Mutating a nanobody against a four helix bundle protein

Our target is a four helix bundle protein from the FCB group: MNKSDFIEVLKQRTKQLAIDVIHMYDKIQKTDATRIIGRQLIRSVTSTAANYRATCIARSQKEFFSKISIVVEEADETLFWLEILKEANFASSETIDPLINETLEILKIMSKARKNAGNN

Our starting binder is a nanobody, numbered, like the target, straight along the sequence shown: QLQLVESGGGLVQPGGSLRLSCEASGFTSGDYSVYWYRQAPGKQRELVAFISSTISKIYADSVKGRFTISRDNAKNTVYLQMNSLRPEDTAIYYCVTHDLDSDDAPDYWGKGTPVTVSS

Every structure and every effect on binding that we discuss comes from computation, not from an experiment.

We begin with D107E, in the binder's CDR3. Asp107 rests against the target's Met1 and hydrogen bonds to its backbone. The binder with D107E is predicted to roughly match the running best, our starting sequence, so we keep aspartate. Glutamate makes the same contacts, which suggests that either acid can reach. The binder's Tyr37 and Leu100 also pick up target Met1 and Ile109, respectively, to no clear benefit.

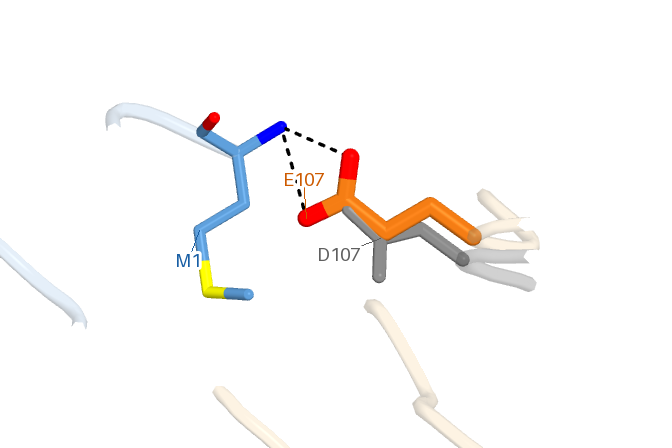
D107E beside target Met1, with the old side chain in gray, the new one in orange and the target's residues in blue. In every panel, a dashed line is a polar contact in that particular model; a bond that most other predictions lack is treated as absent in the text.

Next is S56E, in CDR2, where Ser56 touches the target's Arg13 and hydrogen bonds to its Glu102. Computed against the running best, the outcome is strongly negative for binding. The mutant has no reliable placement on the target. Probably the trouble is that a small hydrogen bond donor becomes a longer acid, next to another acid.

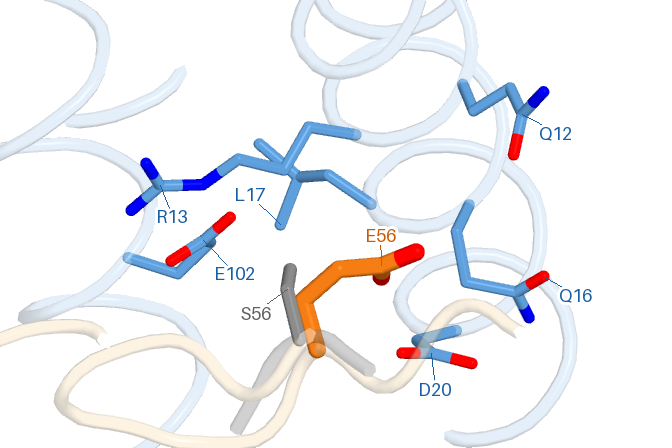
S56E among target residues including Arg13, Asp20 and Glu102.

Along the same loop we have I58N. Ile58 lies against the target's Val9 and Gln12. Against the running best, I58N is predicted to leave us with a poorer binder. Asparagine only grazes those residues, and the binder's His98 loses target Phe6. A polar amide seems a weak substitute for a branched hydrocarbon beside valine.

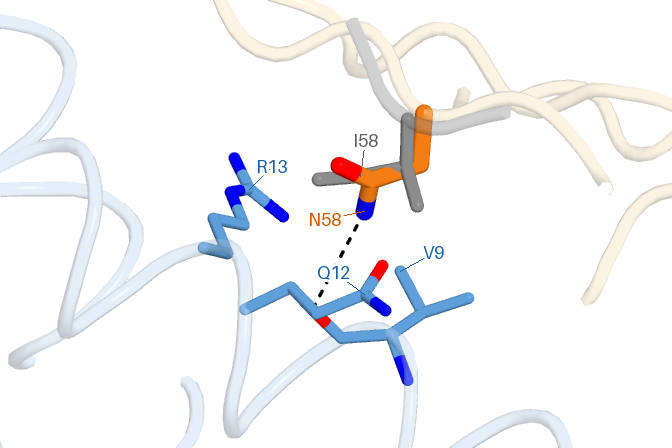
I58N with target Val9, Gln12 and Arg13.

In CDR1, S33M replaces a serine that makes no consistent contact with the target. The predicted effect on binding, judged against the running best, is an improvement, and we carry S33M forward. Met33 reaches the target's Glu105. Elsewhere, the binder's Ser52 gains a hydrogen bond to target Glu102, while its Tyr37 and Leu100 meet target Met1 and Ile109. The long, flexible side chain likely fills space that serine leaves empty. Remember that even a glutamate has a hydrocarbon stem to lean on.

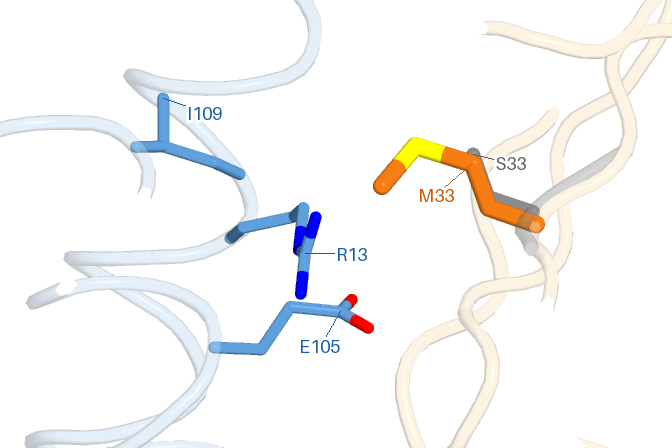
S33M with target Arg13, Glu105 and Ile109.

We return to position 58 with I58W. In the running best, Ile58 touches the target's Val9, Gln12 and Arg13. The binder bearing I58W is expected to engage the target far less tightly than the running best does. No trustworthy complex emerges. Tryptophan is presumably too bulky, so, recalling asparagine, we infer that this spot suits a nonpolar side chain of moderate size.

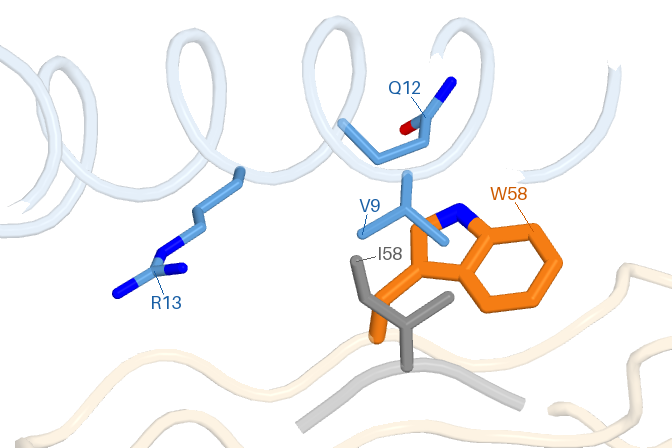
I58W with target Val9, Gln12 and Arg13.

Now take L100Q, in CDR3. Leu100 sits against the target's Lys108 and Ile109, and its backbone hydrogen bonds to target Lys112. The binder with L100Q is predicted to underperform the running best. Glutamine finds no lasting contact, the binder's Ser52 loses its bond to target Glu102, and its Ile58 leaves target Val9. Leucine's nonpolar contact may help seat the whole binder.

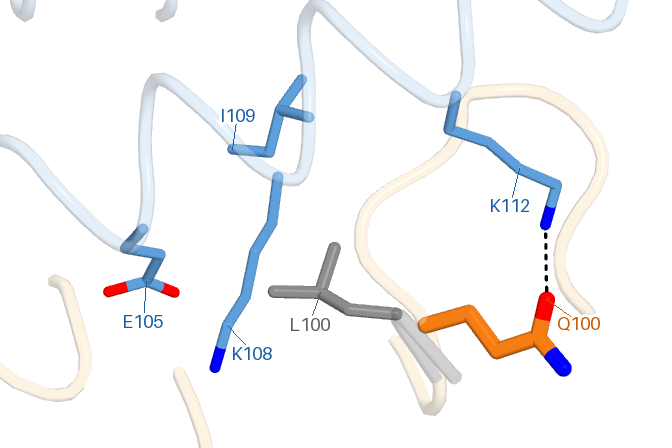
L100Q with target Glu105, Lys108, Ile109 and Lys112.

F50P changes a CDR2 phenylalanine that lies across the target's Val9 and Arg13. Compared with the running best, the computed outcome is sharply negative for binding. We get no dependable structure to inspect. Proline removes the aromatic surface and a backbone hydrogen bond donor, so it could harm both the interface and the local fold.

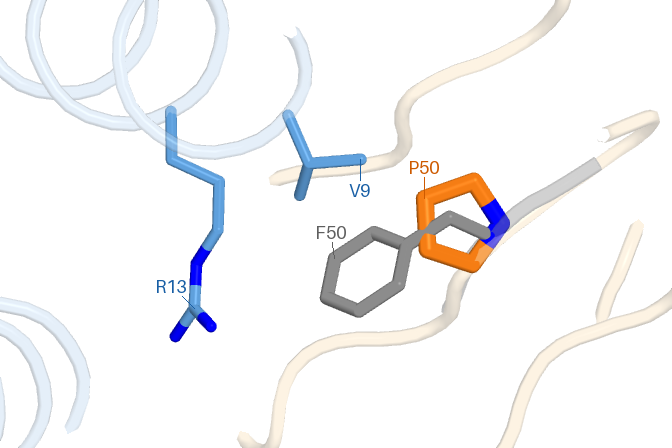
F50P with target Val9 and Arg13.

F50W puts a larger aromatic in place of that same ring over the target's Val9 and Arg13. Against the running best, it is predicted to give a much poorer binder. Again the binding arrangement is uncertain. Being aromatic is apparently not enough, and the indole may simply not fit.

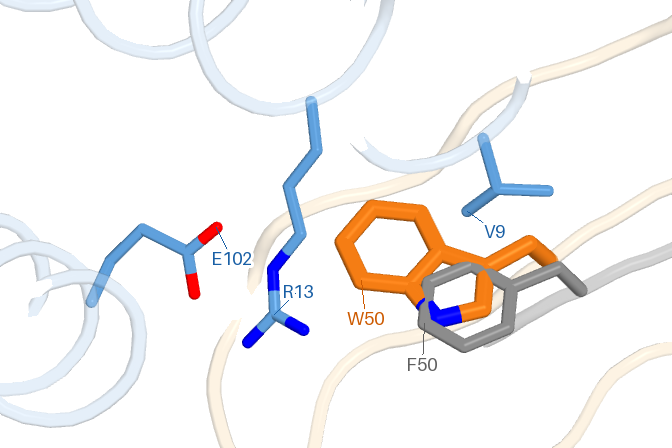
F50W with target Val9, Arg13 and Glu102.

Still in CDR2, consider I55W. Ile55 nestles against the target's Pro98 and Glu102. The modelled effect on binding, relative to the running best, is a reduction. Tryptophan keeps no regular hold on the target, and the binder's Ser52 loses its bond to target Glu102. The big ring probably cannot settle where isoleucine does, and disturbs the loop.

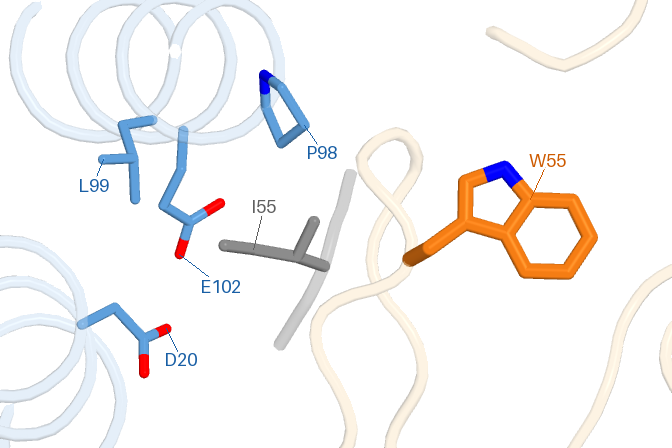
I55W with target Asp20, Pro98, Leu99 and Glu102.

S52H changes the binder's Ser52 itself, the CDR2 residue whose hydrogen bond to target Glu102 we have been following. The binder bearing S52H is predicted to hold the target far less tightly than the running best does. It cannot be placed with confidence. Histidine can donate a hydrogen bond too, so the likelier problem is lack of room.

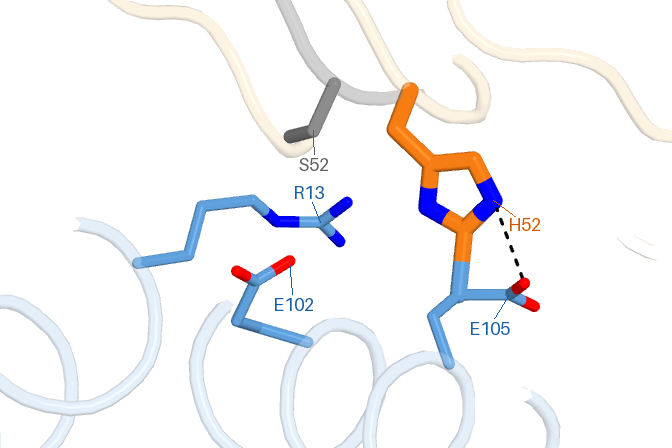
S52H with target Arg13, Glu102 and Glu105.

Back in CDR3, D107W replaces the aspartate that touches the target's Met1 and bonds to its backbone. In the prediction, this mutant binds less well than the running best. Trp107 contacts target Met1 and Phe6, but the hydrogen bond is gone, and the binder's His98 loses Met1. The added nonpolar contact seems not to repay those losses.

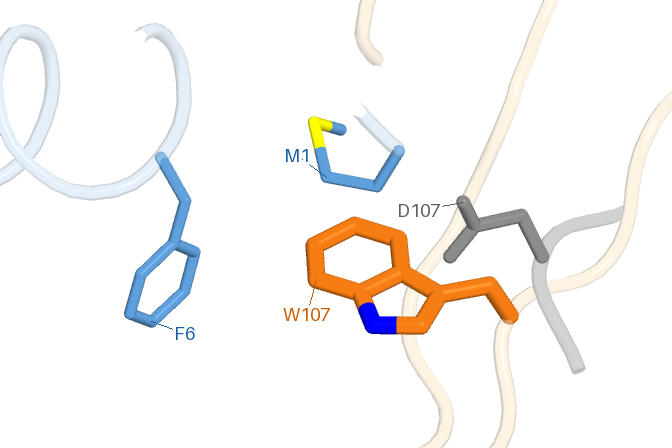
D107W with target Met1 and Phe6.

With S52Y, the binder's serine that bonds to target Glu102 becomes a tyrosine, which also carries a hydroxyl. The computed outcome, set against the running best, is heavily negative for binding. There is no credible bound arrangement. As with histidine, we suspect crowding, and the ring would also put the hydroxyl far from its original place.

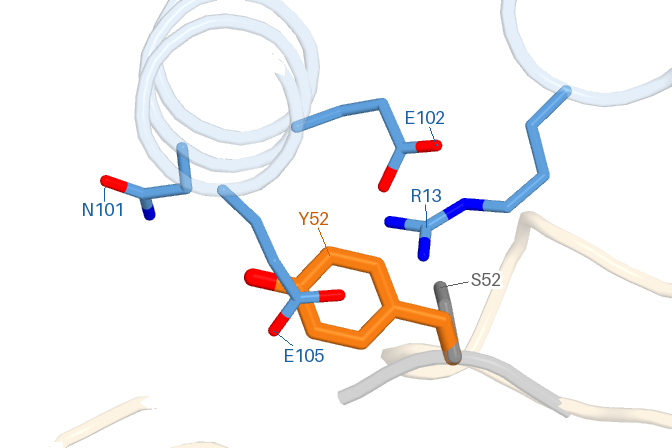
S52Y, with the mutant laid onto the earlier design's pose, near target Arg13, Asn101, Glu102 and Glu105.

S102Y makes the same substitution in CDR3, where the binder's Ser102 hydrogen bonds through its backbone to target Lys112. Against the running best, S102Y is predicted to leave binding about unchanged, so serine stays. The tyrosine touches the target's Phe6, Leu10, Tyr52, Phe64 and Ala113, and hydrogen bonds to that Tyr52. In the binder, Asp101 gains a hydrogen bond to target Asn116, Asp103 a salt bridge to target Lys3, and Trp109 a contact with target Met1. However, the backbone bonds from binder positions 100 and 102 to Lys112 disappear. Gains and losses may cancel, though the contacts alone do not explain the tie.

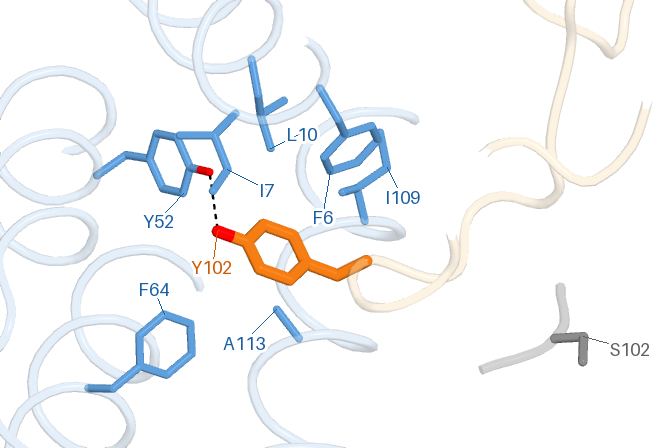
S102Y, with the old binder laid onto the new pose, among target residues including Phe6, Leu10, Tyr52 and Phe64.

F50L swaps the ring on the target's Val9 and Arg13 for a smaller aliphatic group. Judged against the running best, the predicted effect on binding is a large reduction. No convincing complex is found. Since proline, tryptophan and leucine all fare badly, the site seems to need phenylalanine's particular size and flat shape.

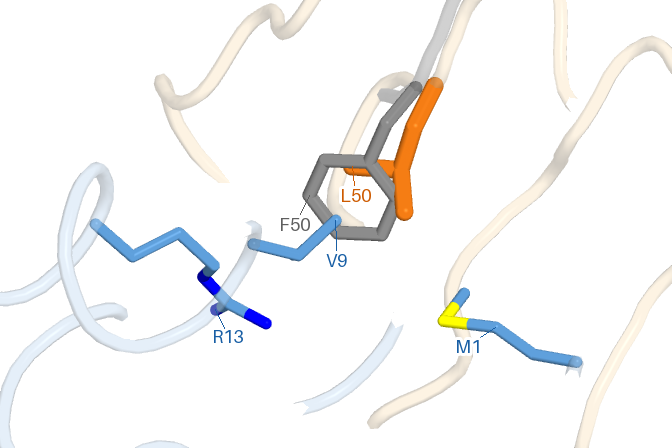
F50L with target Met1, Val9 and Arg13.

S56K brings a positive charge to the position where serine hydrogen bonds to the target's Glu102. The binder bearing S56K is expected to engage the target much more weakly than the running best does. We might imagine a salt bridge, but there is no reliable structure to show one. Both charges fare badly here, which points to size, or the loss of serine's hydrogen bond, more than to charge repulsion.

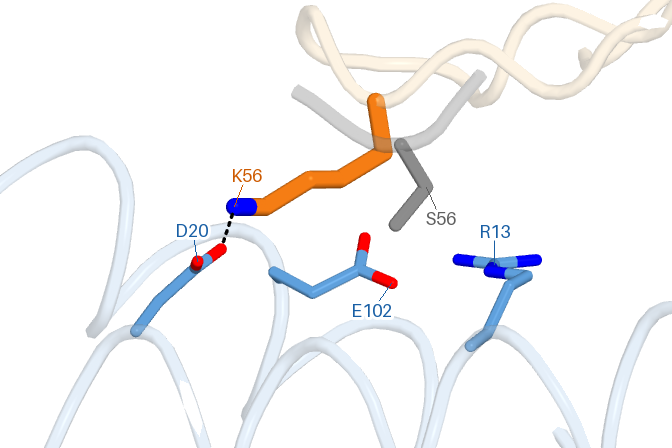
S56K with target Arg13, Asp20 and Glu102.

Nearby in CDR2 is S53N. Ser53 hydrogen bonds to the target's Glu105. The binder with S53N is predicted to fall short of the running best. Asparagine bonds to both Arg13 and Glu105 of the target and leans on the latter, yet the binder's Ser52 loses its bond to target Glu102. That bond may be worth more than the new ones.

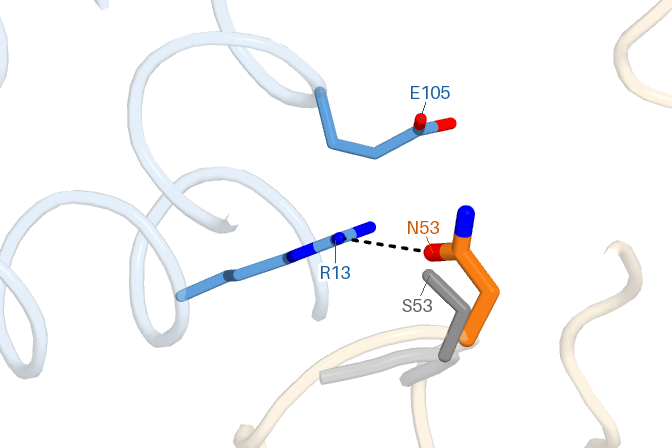
S53N with target Arg13 and Glu105.

H98I takes us to CDR3, where His98 touches the target's Met1. Computed against the running best, the outcome is positive for binding, and H98I joins S33M. Ile98 contacts both Met1 and Phe6 of the target. These are nonpolar side chains, and a branched hydrocarbon probably suits them better than a polar imidazole does.

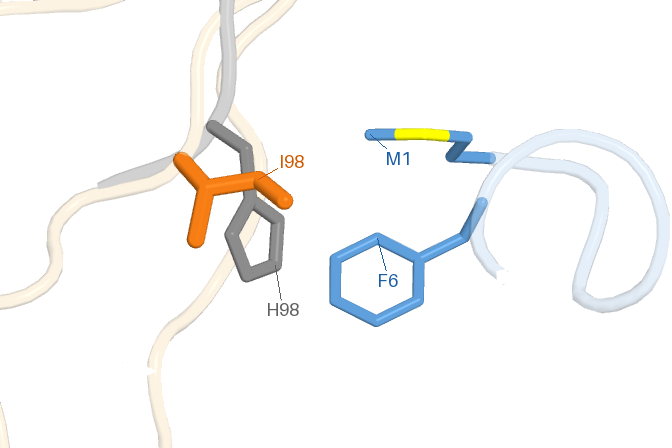
H98I with target Met1 and Phe6.

With Ile98 in place, we see D107E again. Asp107 still lies against the target's Met1 and bonds to its backbone. Against the running best, the mutation is predicted to leave binding essentially unchanged, and we retain aspartate. Glutamate preserves both interactions, so the carboxylate appears to matter more than the length of its stem.

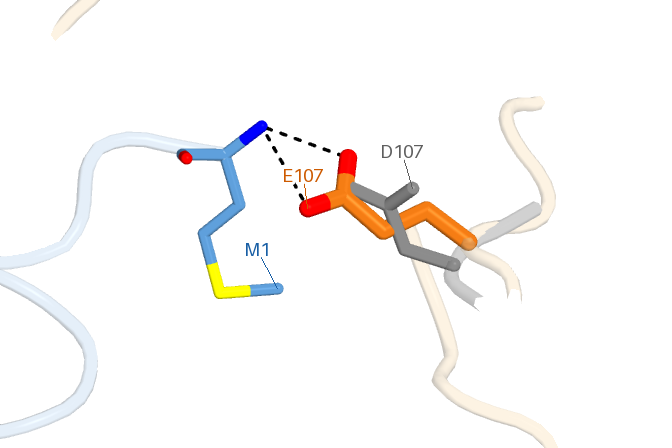
D107E with target Met1.

In CDR2, T54G removes a side chain that touches the target's Asn101 and Glu102, at a residue that also hydrogen bonds to that glutamate. The predicted effect on binding, judged against the running best, is an improvement, and we keep T54G. Glycine only brushes the target's Pro98, Asn101 and Glu102, but its binder neighbour Ile55 now reaches target Leu17, Asp20 and Leu99. Glycine's small size and backbone freedom plausibly let the loop settle closer.

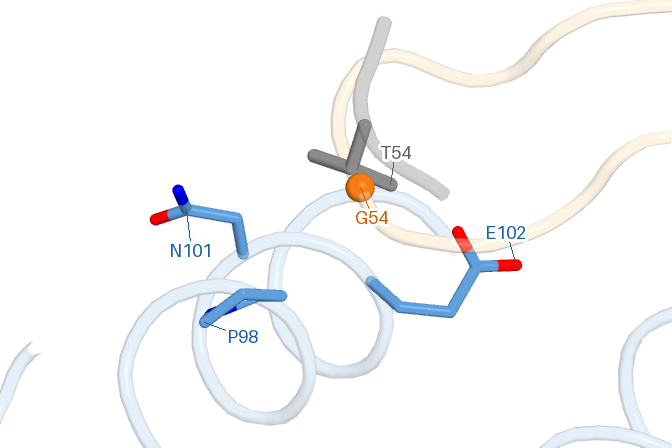
T54G with target Pro98, Asn101 and Glu102.

Our best design overall carries S33M, H98I and T54G, and is predicted to bind far better than the start: QLQLVESGGGLVQPGGSLRLSCEASGFTSGDYMVYWYRQAPGKQRELVAFISSGISKIYADSVKGRFTISRDNAKNTVYLQMNSLRPEDTAIYYCVTIDLDSDDAPDYWGKGTPVTVSS

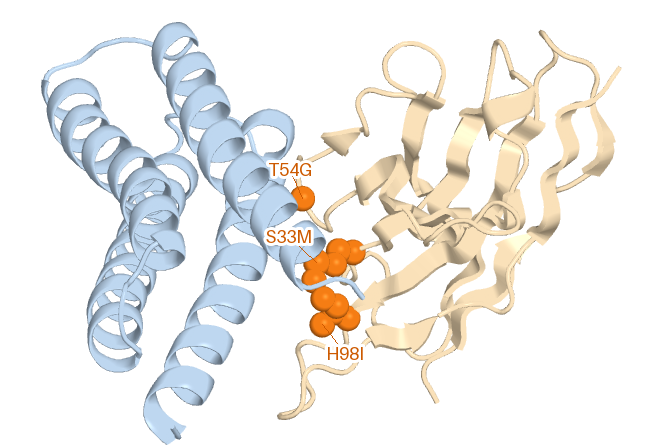
The whole final complex, with the target pale blue, the binder pale orange and the side chains that differ from the start as orange spheres.

So what does this target want? The predictions favor nonpolar binder side chains of well-matched size: Phe50 over target Val9 and Arg13, Ile58 beside target Val9 and Gln12, Ile98 against target Met1 and Phe6, and Met33 and Leu100 around target Ile109. They favor glycine at binder position 54, apparently because it helps Ile55 reach the target's Leu17 and Leu99.

For polar contacts, they favor small serines at binder positions 52 and 56, facing target Glu102, and at 53, facing target Glu105. Either acid serves at binder position 107, bonding to the backbone of target Met1.

On the binder, the predictions argue against rings at 52, long charged residues at 56, any of the tested replacements for Phe50, tryptophan at 55, 58 or 107, and amides at 53, 58 or 100. They also caution us against adding contacts at the cost of an existing hydrogen bond, especially the one from the binder's Ser52 to the target's Glu102.